Designing a nanobody against the peptide chaperone PqqD

The target, pyrroloquinoline quinone biosynthesis peptide chaperone PqqD from Alphaproteobacteria: MNLTPASIPRLARHVRFRFDTARNCHVLLAPERVVMPDPIAVAILEACDGTTDITTIADRLAARYQAPIEAVLADCLEMLDDLATKGMIAS

The starting nanobody: EVQLLESGGGLVQAGDSLRLSCAASGRTSSIRSMGWFRQAPGKEREFVAAIYLITGTTYYADSVKGRFTISRDNAKNTVYLQMNSLKPEDTAIYYCAANGSWDRFYISDESDYDYWGQGTQVTVSS

Predicted complex (target, then binder):
Amino acid sequence: MNLTPASIPRLARHVRFRFDTARNCHVLLAPERVVMPDPIAVAILEACDGTTDITTIADRLAARYQAPIEAVLADCLEMLDDLATKGMIAS
Amino acid sequence: EVQLLESGGGLVQAGDSLRLSCAASGRTSSIRSMGWFRQAPGKEREFVAAIYLITGTTYYADSVKGRFTISRDNAKNTVYLQMNSLKPEDTAIYYCAANGSWDRFYISDESDYDYWGQGTQVTVSS
């Protein structure tokens, strides 16, 4: 695990995140993989703008969905660290 | 481990309403979505409805849109399926299911649900 709550994530240069109208879902695309993120994963990815740290992302999402901050932060770290290991997220 | 327990099934007449409940226990913090599938005699199990717990986003099969409503009570780790305007075609065993994976969002595909209840019978007579 290389990401911390202070990390500032962004999509890696080769990764595209978009809504796929043919599949009617969001997709995260890289040369060798396709990921179909669930709704909270979509919200996390939309917040990965290269200027916002993971703590702030978690705070915003916890407030938006009235969810416990500790749970949202854990979800952010788990998901983004997995994507970083796969080369799909940079910080 | 996660256990799911359905309740609220029964025998009703066409046009009636019925409310199913599904209570989750065990490691409930790992659950990201919950939903309902149903299986009529001689048919394949089919998607009915699902809800993503933290956002409240809902999904419905076309055959039940406008008649069924899925809802959640996160404090009780419980989801509900309110079934209105029931038809004989709605007769089935209704199964609660739960998914903990964030990276495979195939809400209507039963193969992506990790946890299943034992089912509750709903019978709609004419």
């Amino acid at each position: 695990m290389n990401l911390t709550p202070a990390s500032i994530p962004r999509l890696a240069r080769h990764v595209r995140f978009r809504f796929d109208t043919a599949r009617n879902c969001h997709v995260l695309l890289a040369p060798e993989r396709v990921v179909m993120p669930d709704p909270i994963a979509v919200a996390i990815l939309e917040a990965c703008d290269g200027t916002t740290d993971i703590t702030t992302i978690a705070d915003r999402l916890a407030a938006r969905y009235q969810a416990p901050i500790e749970a949202v932060l854990a979800d952010c770290l788990e998901m983004l660290d997995d994507l970083a290991t796969k080369g799909m997220i940079a910080s | 481990e996660v256990q799911l327990l359905e309740s609220g099934g029964g025998l009703v007449q066409a046009g009636d309403s019925l409310r199913l409940s599904c209570a989750a226990s065990g490691r409930t913090s790992s659950i990201r979505s919950m939903g309902w599938f149903r299986q009529a005699p001689g048919k394949e199990r089919e998607f009915v409805a699902a809800i993503y717990l933290i956002t409240g986003t809902t999904y419905y099969a076309d055959s039940v849109k406008g008649r069924f409503t899925i809802s959640r009570d996160n404090a009780k780790n419980t989801v509900y399926l309110q079934m209105n305007s029931l038809k004989p075609e709605d007769t089935a065993i209704y199964y609660c299911a739960a998914n903990g994976s964030w990276d495979r969002f195939y809400i209507s595909d039963e193969s992506d649900y990790d946890y299943w209840g034992q089912g509750t019978q709903v019978t709609v007579s004419s």

The site combines a strand and loop, target V35 to D38, with helices bearing nonpolar residues such as P39, I40 and M79 and the acids D75, E78 and D82. The binder meets it with CDR1 (R32), CDR2 (around Y52) and CDR3 (W102 to Y106). Numbering is sequential along each chain and follows no antibody scheme.

Every structure and binding effect described here is computed, not measured. Each step makes substitutions in the template, the best binder so far.

1. Q: Binder R104 only grazes target M36. What does R104G do? A: It is predicted to stabilize the complex and enters the template. G104 forms a backbone hydrogen bond with target M36. Binder I54, W102 and D103 gain contact with target A71, D82 and V35 respectively, while binder F105 leaves target P39. Removing the long side chain probably lets the two backbones approach.

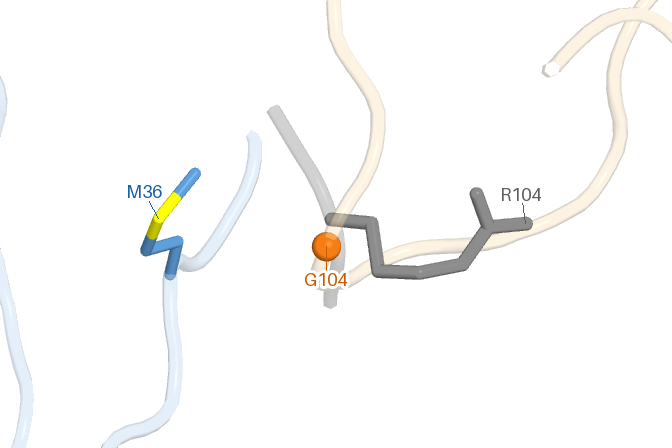
R104G beside target M36, with the old side chain in gray, the new residue in orange and the target in blue. The close-ups each come from a single predicted structure, whose polar contacts are dashed; the text counts only contacts that most of the models share.

2. Q: Binder R32 forms salt bridges with target D38 and D75, binder I54 rests against target I40, Y65, A71 and V72, and binder G104 bonds to target M36. What follows from R32E, I54R and G104I together? A: They are predicted to be severely damaging, and no reliable bound arrangement emerges. An acid facing acids, a charge in a nonpolar patch and bulk beside the backbone could each contribute.

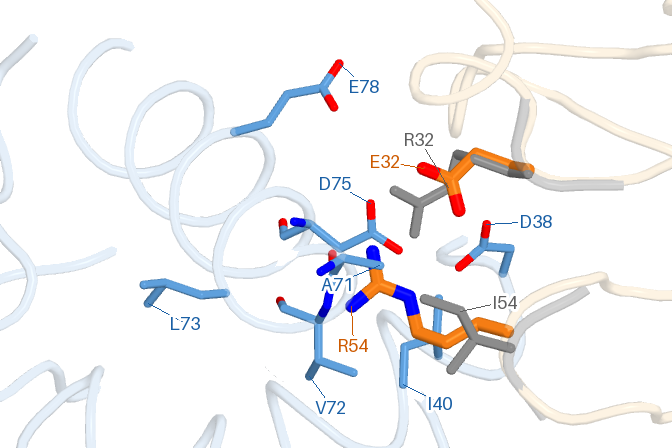
I54R and R32E laid onto the template's pose, near target D38, I40, V72 and D75.

3. Q: The ring of binder Y52 lies against target D38 and P39. How does Y52G fare? A: It is expected to reduce affinity sharply. The binder cannot be placed with confidence, plausibly because glycine leaves nothing to cover the target's proline.

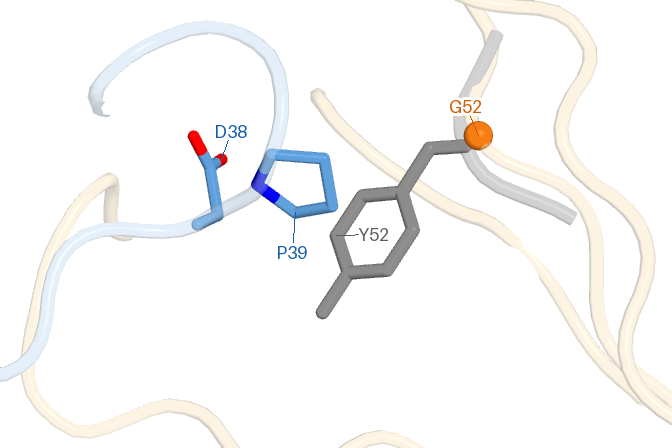
Y52G beside target D38 and P39.

4. Q: What if Y52W puts a larger ring where the tyrosine meets target D38 and P39? A: The substitution is predicted to destabilize the complex greatly. The binding geometry is again uncertain, and tryptophan's fused rings may be the wrong size or shape for this spot.

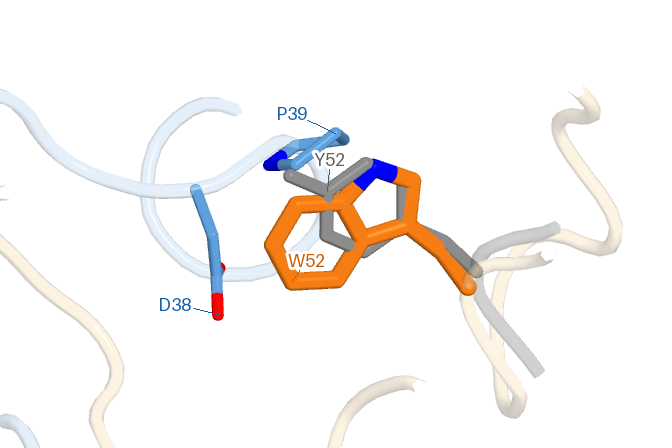
Y52W beside target D38 and P39.

5. Q: Binder W102 nestles among target V35, P37, M79, D82 and L83, hydrogen bonding to D82 and the backbone of D38. What is the effect of W102M? A: A large loss of affinity is expected, and no dependable model of the complex results. Methionine is hydrophobic, but probably too slim and flexible to replace the broad indole ring.

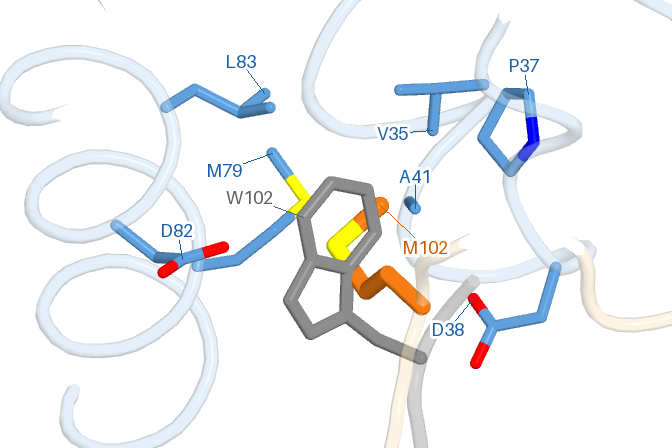
W102M among target V35, P37, M79, D82 and L83.

6. Q: Binder I54 touches target I40, Y65, A71 and V72. What comes of I54T? A: It is predicted to be damaging and is left behind. T54 retains target I40 and Y65 but loses A71 and V72, suggesting that the shorter, more polar side chain covers this nonpolar patch less well.

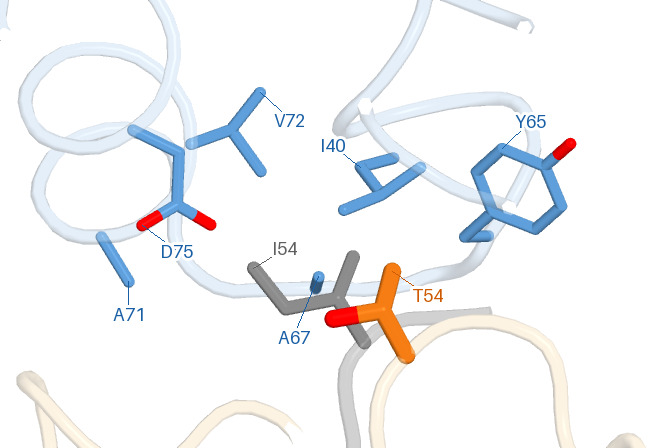
I54T near target I40, Y65, A71 and V72.

7. Q: Binder R32 pairs with target D38 and D75. Does R32K, which keeps the charge, matter? A: It is expected to enhance affinity and joins the template. K32 bridges target D75 and E78, although binder I54 loses target A71. Lysine may suit these two acids, a helical turn apart, better than arginine suits the original pair.

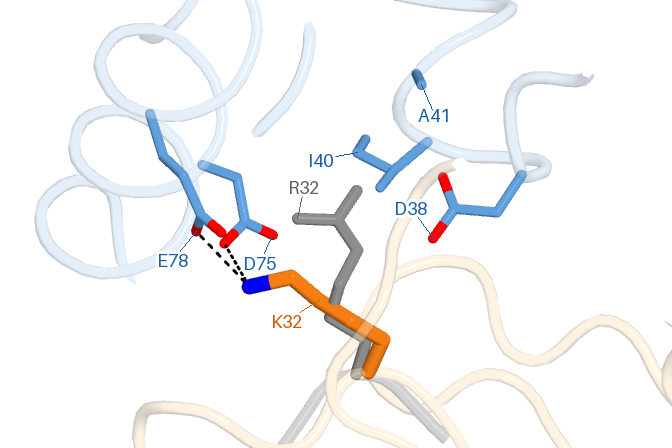
R32K with target D38, D75 and E78.

8. Q: Binder Y52 covers target D38 and P39, binder F105 now just brushes target M36, and binder I107 has no consistent partner. What do Y52F, F105G and I107T do? A: Together they are predicted to be advantageous, and all three are carried forward. F52 keeps the ring's contacts, G105 makes a backbone hydrogen bond with target M36, and T107 remains unengaged. Binder Y106 gains target P39, while binder D103 loses target V35. Closer backbone pairing may help, but no single substitution can be credited.

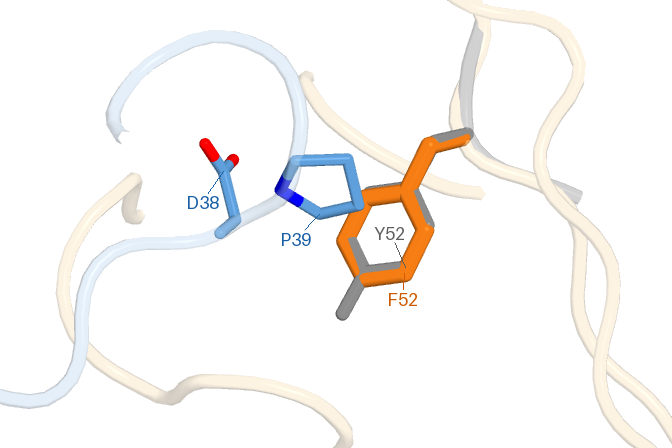
Y52F against target D38 and P39.

9. Q: Binder K32 bridges target D75 and E78, binder T55 touches target P39, I40 and Y65, and binder S101 skims target D38. How do K32H, T55Y and S101R fare? A: They are predicted to destabilize the complex strongly. H32 hydrogen bonds to target D38 and touches I40, Y55 extends to target V72 and bonds to D75, and R101 adds little. Contacts shift across CDR2, with binder I54 trading target I40 and A67 for A71 and D75. The lost salt bridges and this rearrangement may outweigh the new contacts, though the causes cannot be separated.

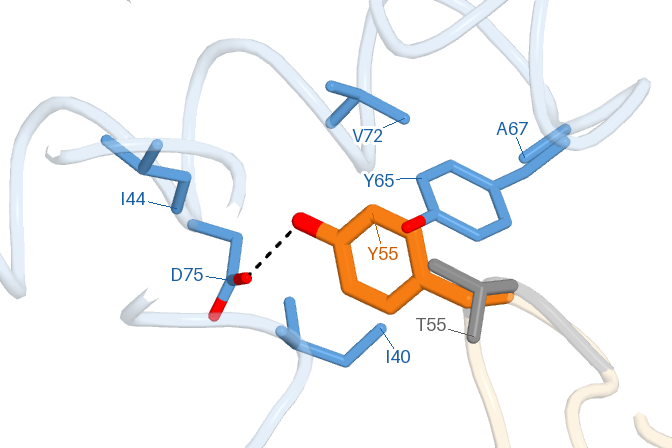
T55Y near target I40, Y65, V72 and D75, with the old binder laid onto the new pose.

10. Q: Binder S101 makes only marginal contact with target D38. What about S101G? A: It is expected to reduce affinity, so serine stays. G101 is just as marginal, and binder K32 adds packing against target D75. The contacts do not explain the result.

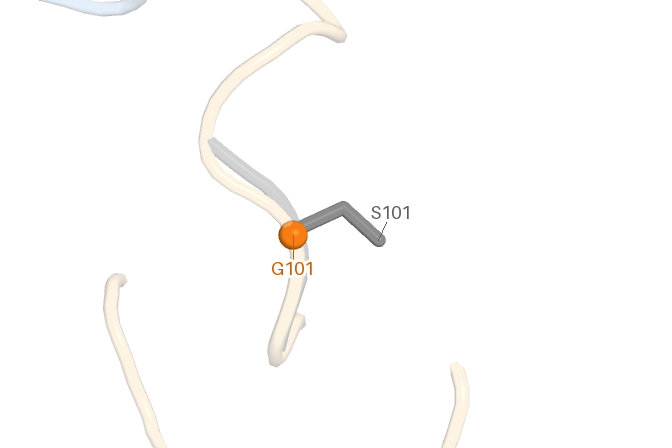
S101G, with no target residue close enough to be drawn.

11. Q: Binder F52 sits on target D38 and P39. What happens with F52P? A: Severe damage to binding is predicted. P52 reaches only target P39, binder T57 loses that same residue, and binder G105 loses its bond to target M36. The aromatic ring may support neighbouring contacts as well as making its own.

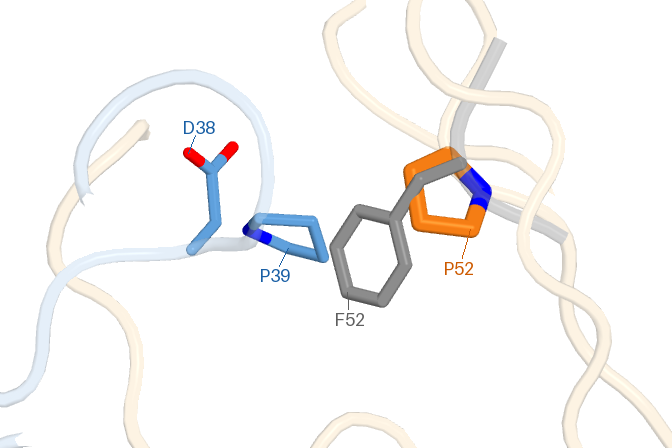
F52P beside target D38 and P39.

12. Q: Binder K32 pairs with target D75 and E78, binder T55 meets target P39, I40 and Y65, and binder G104 bonds to target M36. What results from K32H, T55V and G104S? A: The set is predicted to be tolerated, with no clear gain, and the template is unchanged. H32 hydrogen bonds to target D38 and E78, V55 and S104 preserve their predecessors' contacts, and binder I54 loses target A67. In this combination, neither lysine at 32 nor glycine at 104 seems essential.

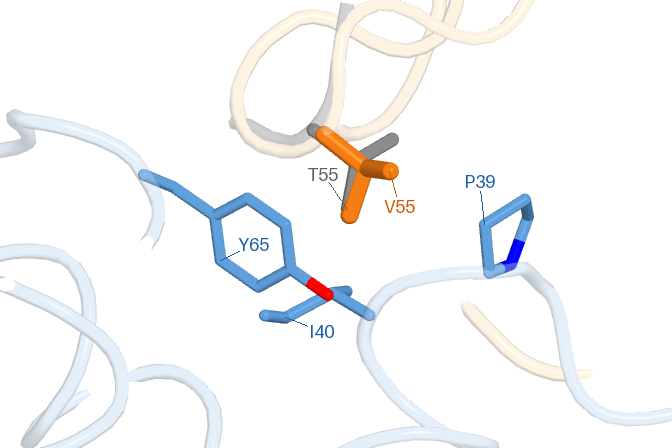
T55V with target P39, I40 and Y65.

13. Q: With binder K32 bridging target D75 and E78, what does the reversal K32R do in the present template? A: It is predicted to destabilize the complex. R32 returns to target D38 and D75, and binder W102 exchanges packing against target D82 for a hydrogen bond. As in step 7, pairing with target D75 and E78 appears preferable.

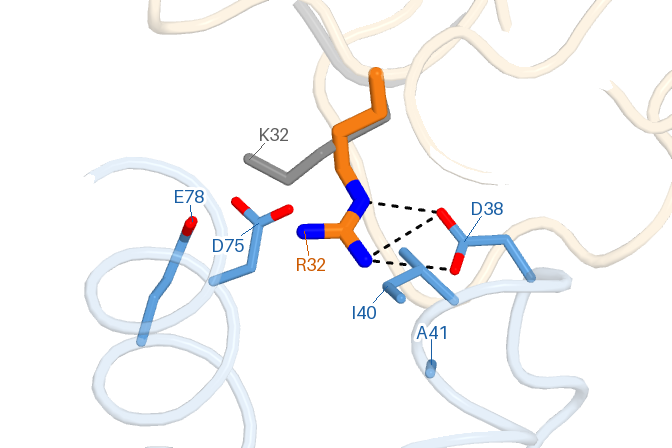
K32R with target D38, D75 and E78.

14. Q: Binder F52 covers target D38 and P39, binder G104 bonds to target M36, and binder Y106 leans on target C25 and P39. How do F52L, G104A and Y106H turn out? A: They are expected to reduce affinity greatly, leaving the binder's placement unresolved. Losing the ring at 52 is a plausible cause, given steps 3 and 11, but the other two substitutions may contribute.

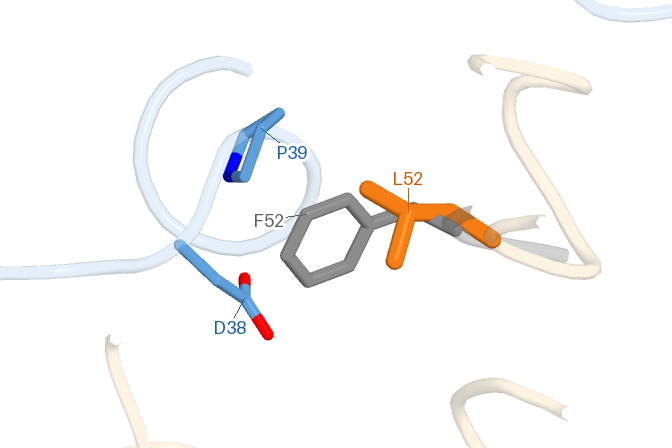
F52L beside target D38 and P39.

15. Q: What does F52I alone do, replacing the ring against target D38 and P39 with a branched side chain? A: It is predicted to be highly damaging. No convincing bound structure is found, which suggests that hydrophobicity is not enough at this position.

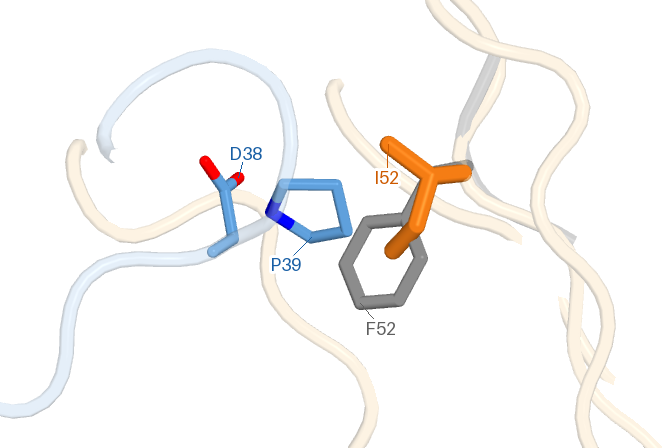
F52I laid onto the template's pose, beside target D38 and P39.

16. Q: How does F52M fare, with a flexible chain replacing the ring at target D38 and P39? A: Strong destabilization is predicted. M52 keeps target P39 but not D38, and binder G104 loses its backbone bond to target M36. A flat six-membered ring probably spans the two target residues in a way methionine cannot.

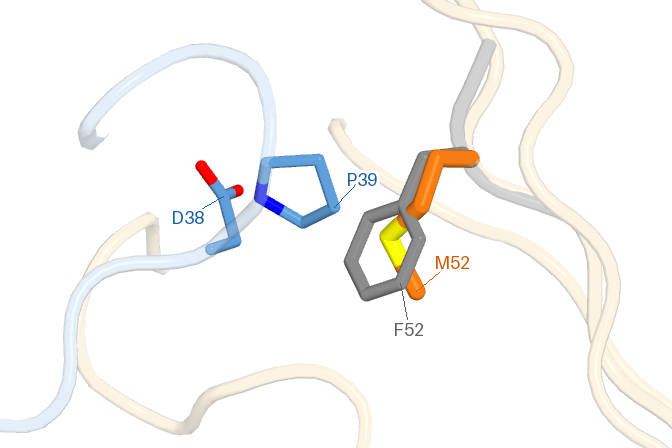
F52M beside target D38 and P39.

17. Q: Binder W102 contacts target V35, P37, M79, D82 and L83 and bonds to the D38 backbone. What is the effect of W102F? A: Affinity is expected to fall steeply. F102 keeps the backbone bond and target M79 and D82, and picks up A41, but loses V35, P37 and L83. The smaller ring apparently fills only part of the pocket.

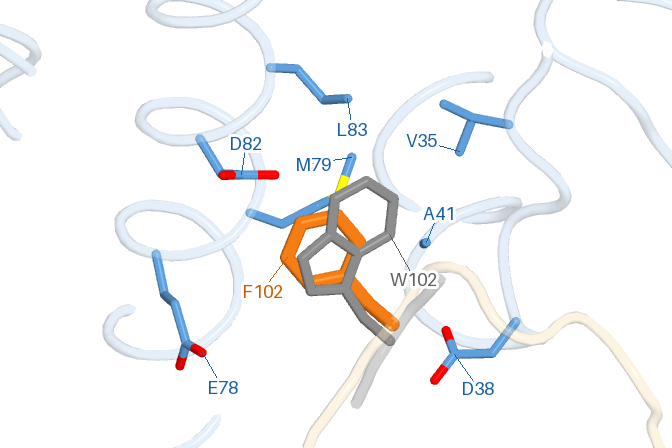
W102F among target V35, A41, M79, D82 and L83.

18. Q: Binder F52 rests on target D38 and P39, binder I54 now touches target I40 and A67, and binder S101 grazes target D38. What follows from F52S, I54N and S101A? A: The combination is predicted to be very damaging, with no trustworthy geometry to inspect. Polar residues at 52 and 54 probably remove much of CDR2's nonpolar packing, though each substitution's share is unknown.

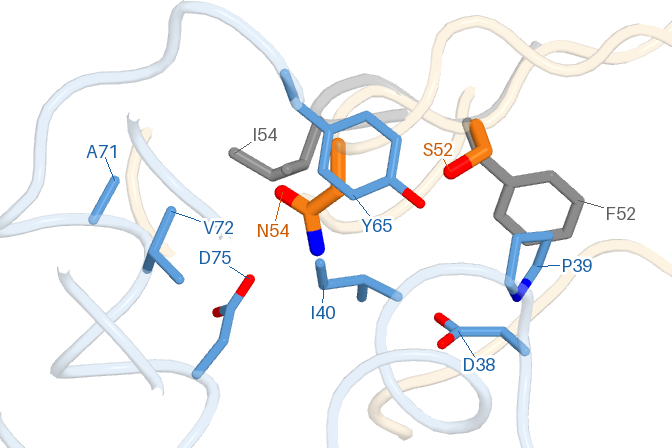
I54N and F52S laid onto the template's pose, near target D38, P39, I40 and Y65.

The best design is the template from step 8, carrying R32K, Y52F, R104G, F105G and I107T. It is predicted to form a far more stable complex than the starting nanobody, and its interface is modelled with confidence.

Its sequence: EVQLLESGGGLVQAGDSLRLSCAASGRTSSIKSMGWFRQAPGKEREFVAAIFLITGTTYYADSVKGRFTISRDNAKNTVYLQMNSLKPEDTAIYYCAANGSWDGGYTSDESDYDYWGQGTQVTVSS

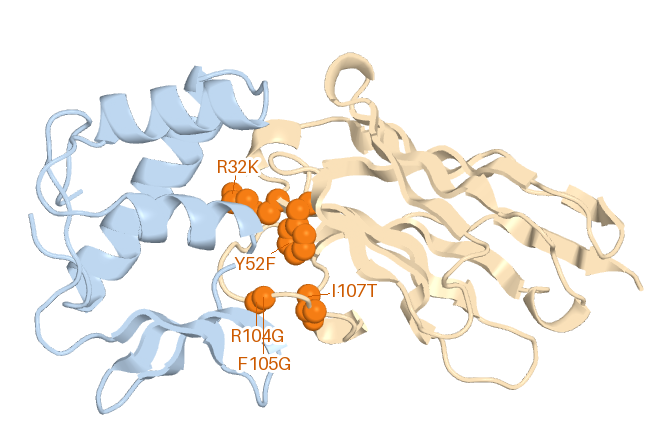
The whole final complex, with the target in pale blue, the binder in pale orange and the side chains that differ from the start as orange spheres.

The predictions favor a binder built around two aromatic residues. Position 102 needs tryptophan to fill the pocket lined by target V35, P37, M79, D82 and L83. Position 52 needs phenylalanine or tyrosine over target D38 and P39.

Around these, they favor lysine at 32 facing target D75 and E78, isoleucine at 54 against target I40, and serine over glycine at 101. Small residues at 104 and 105 suit backbone pairing with target M36, although only the glycine at 104 is tested alone. Binder T55, T57 and Y106 complete the packing around target P39, and valine appears acceptable at 55.

The predictions argue against a smaller side chain at 102, a nonaromatic residue or tryptophan at 52, threonine at 54, and arginine at 32 or 104. An acid at 32 and a bulky ring at 55 are also suspect, though both are tested only alongside other substitutions.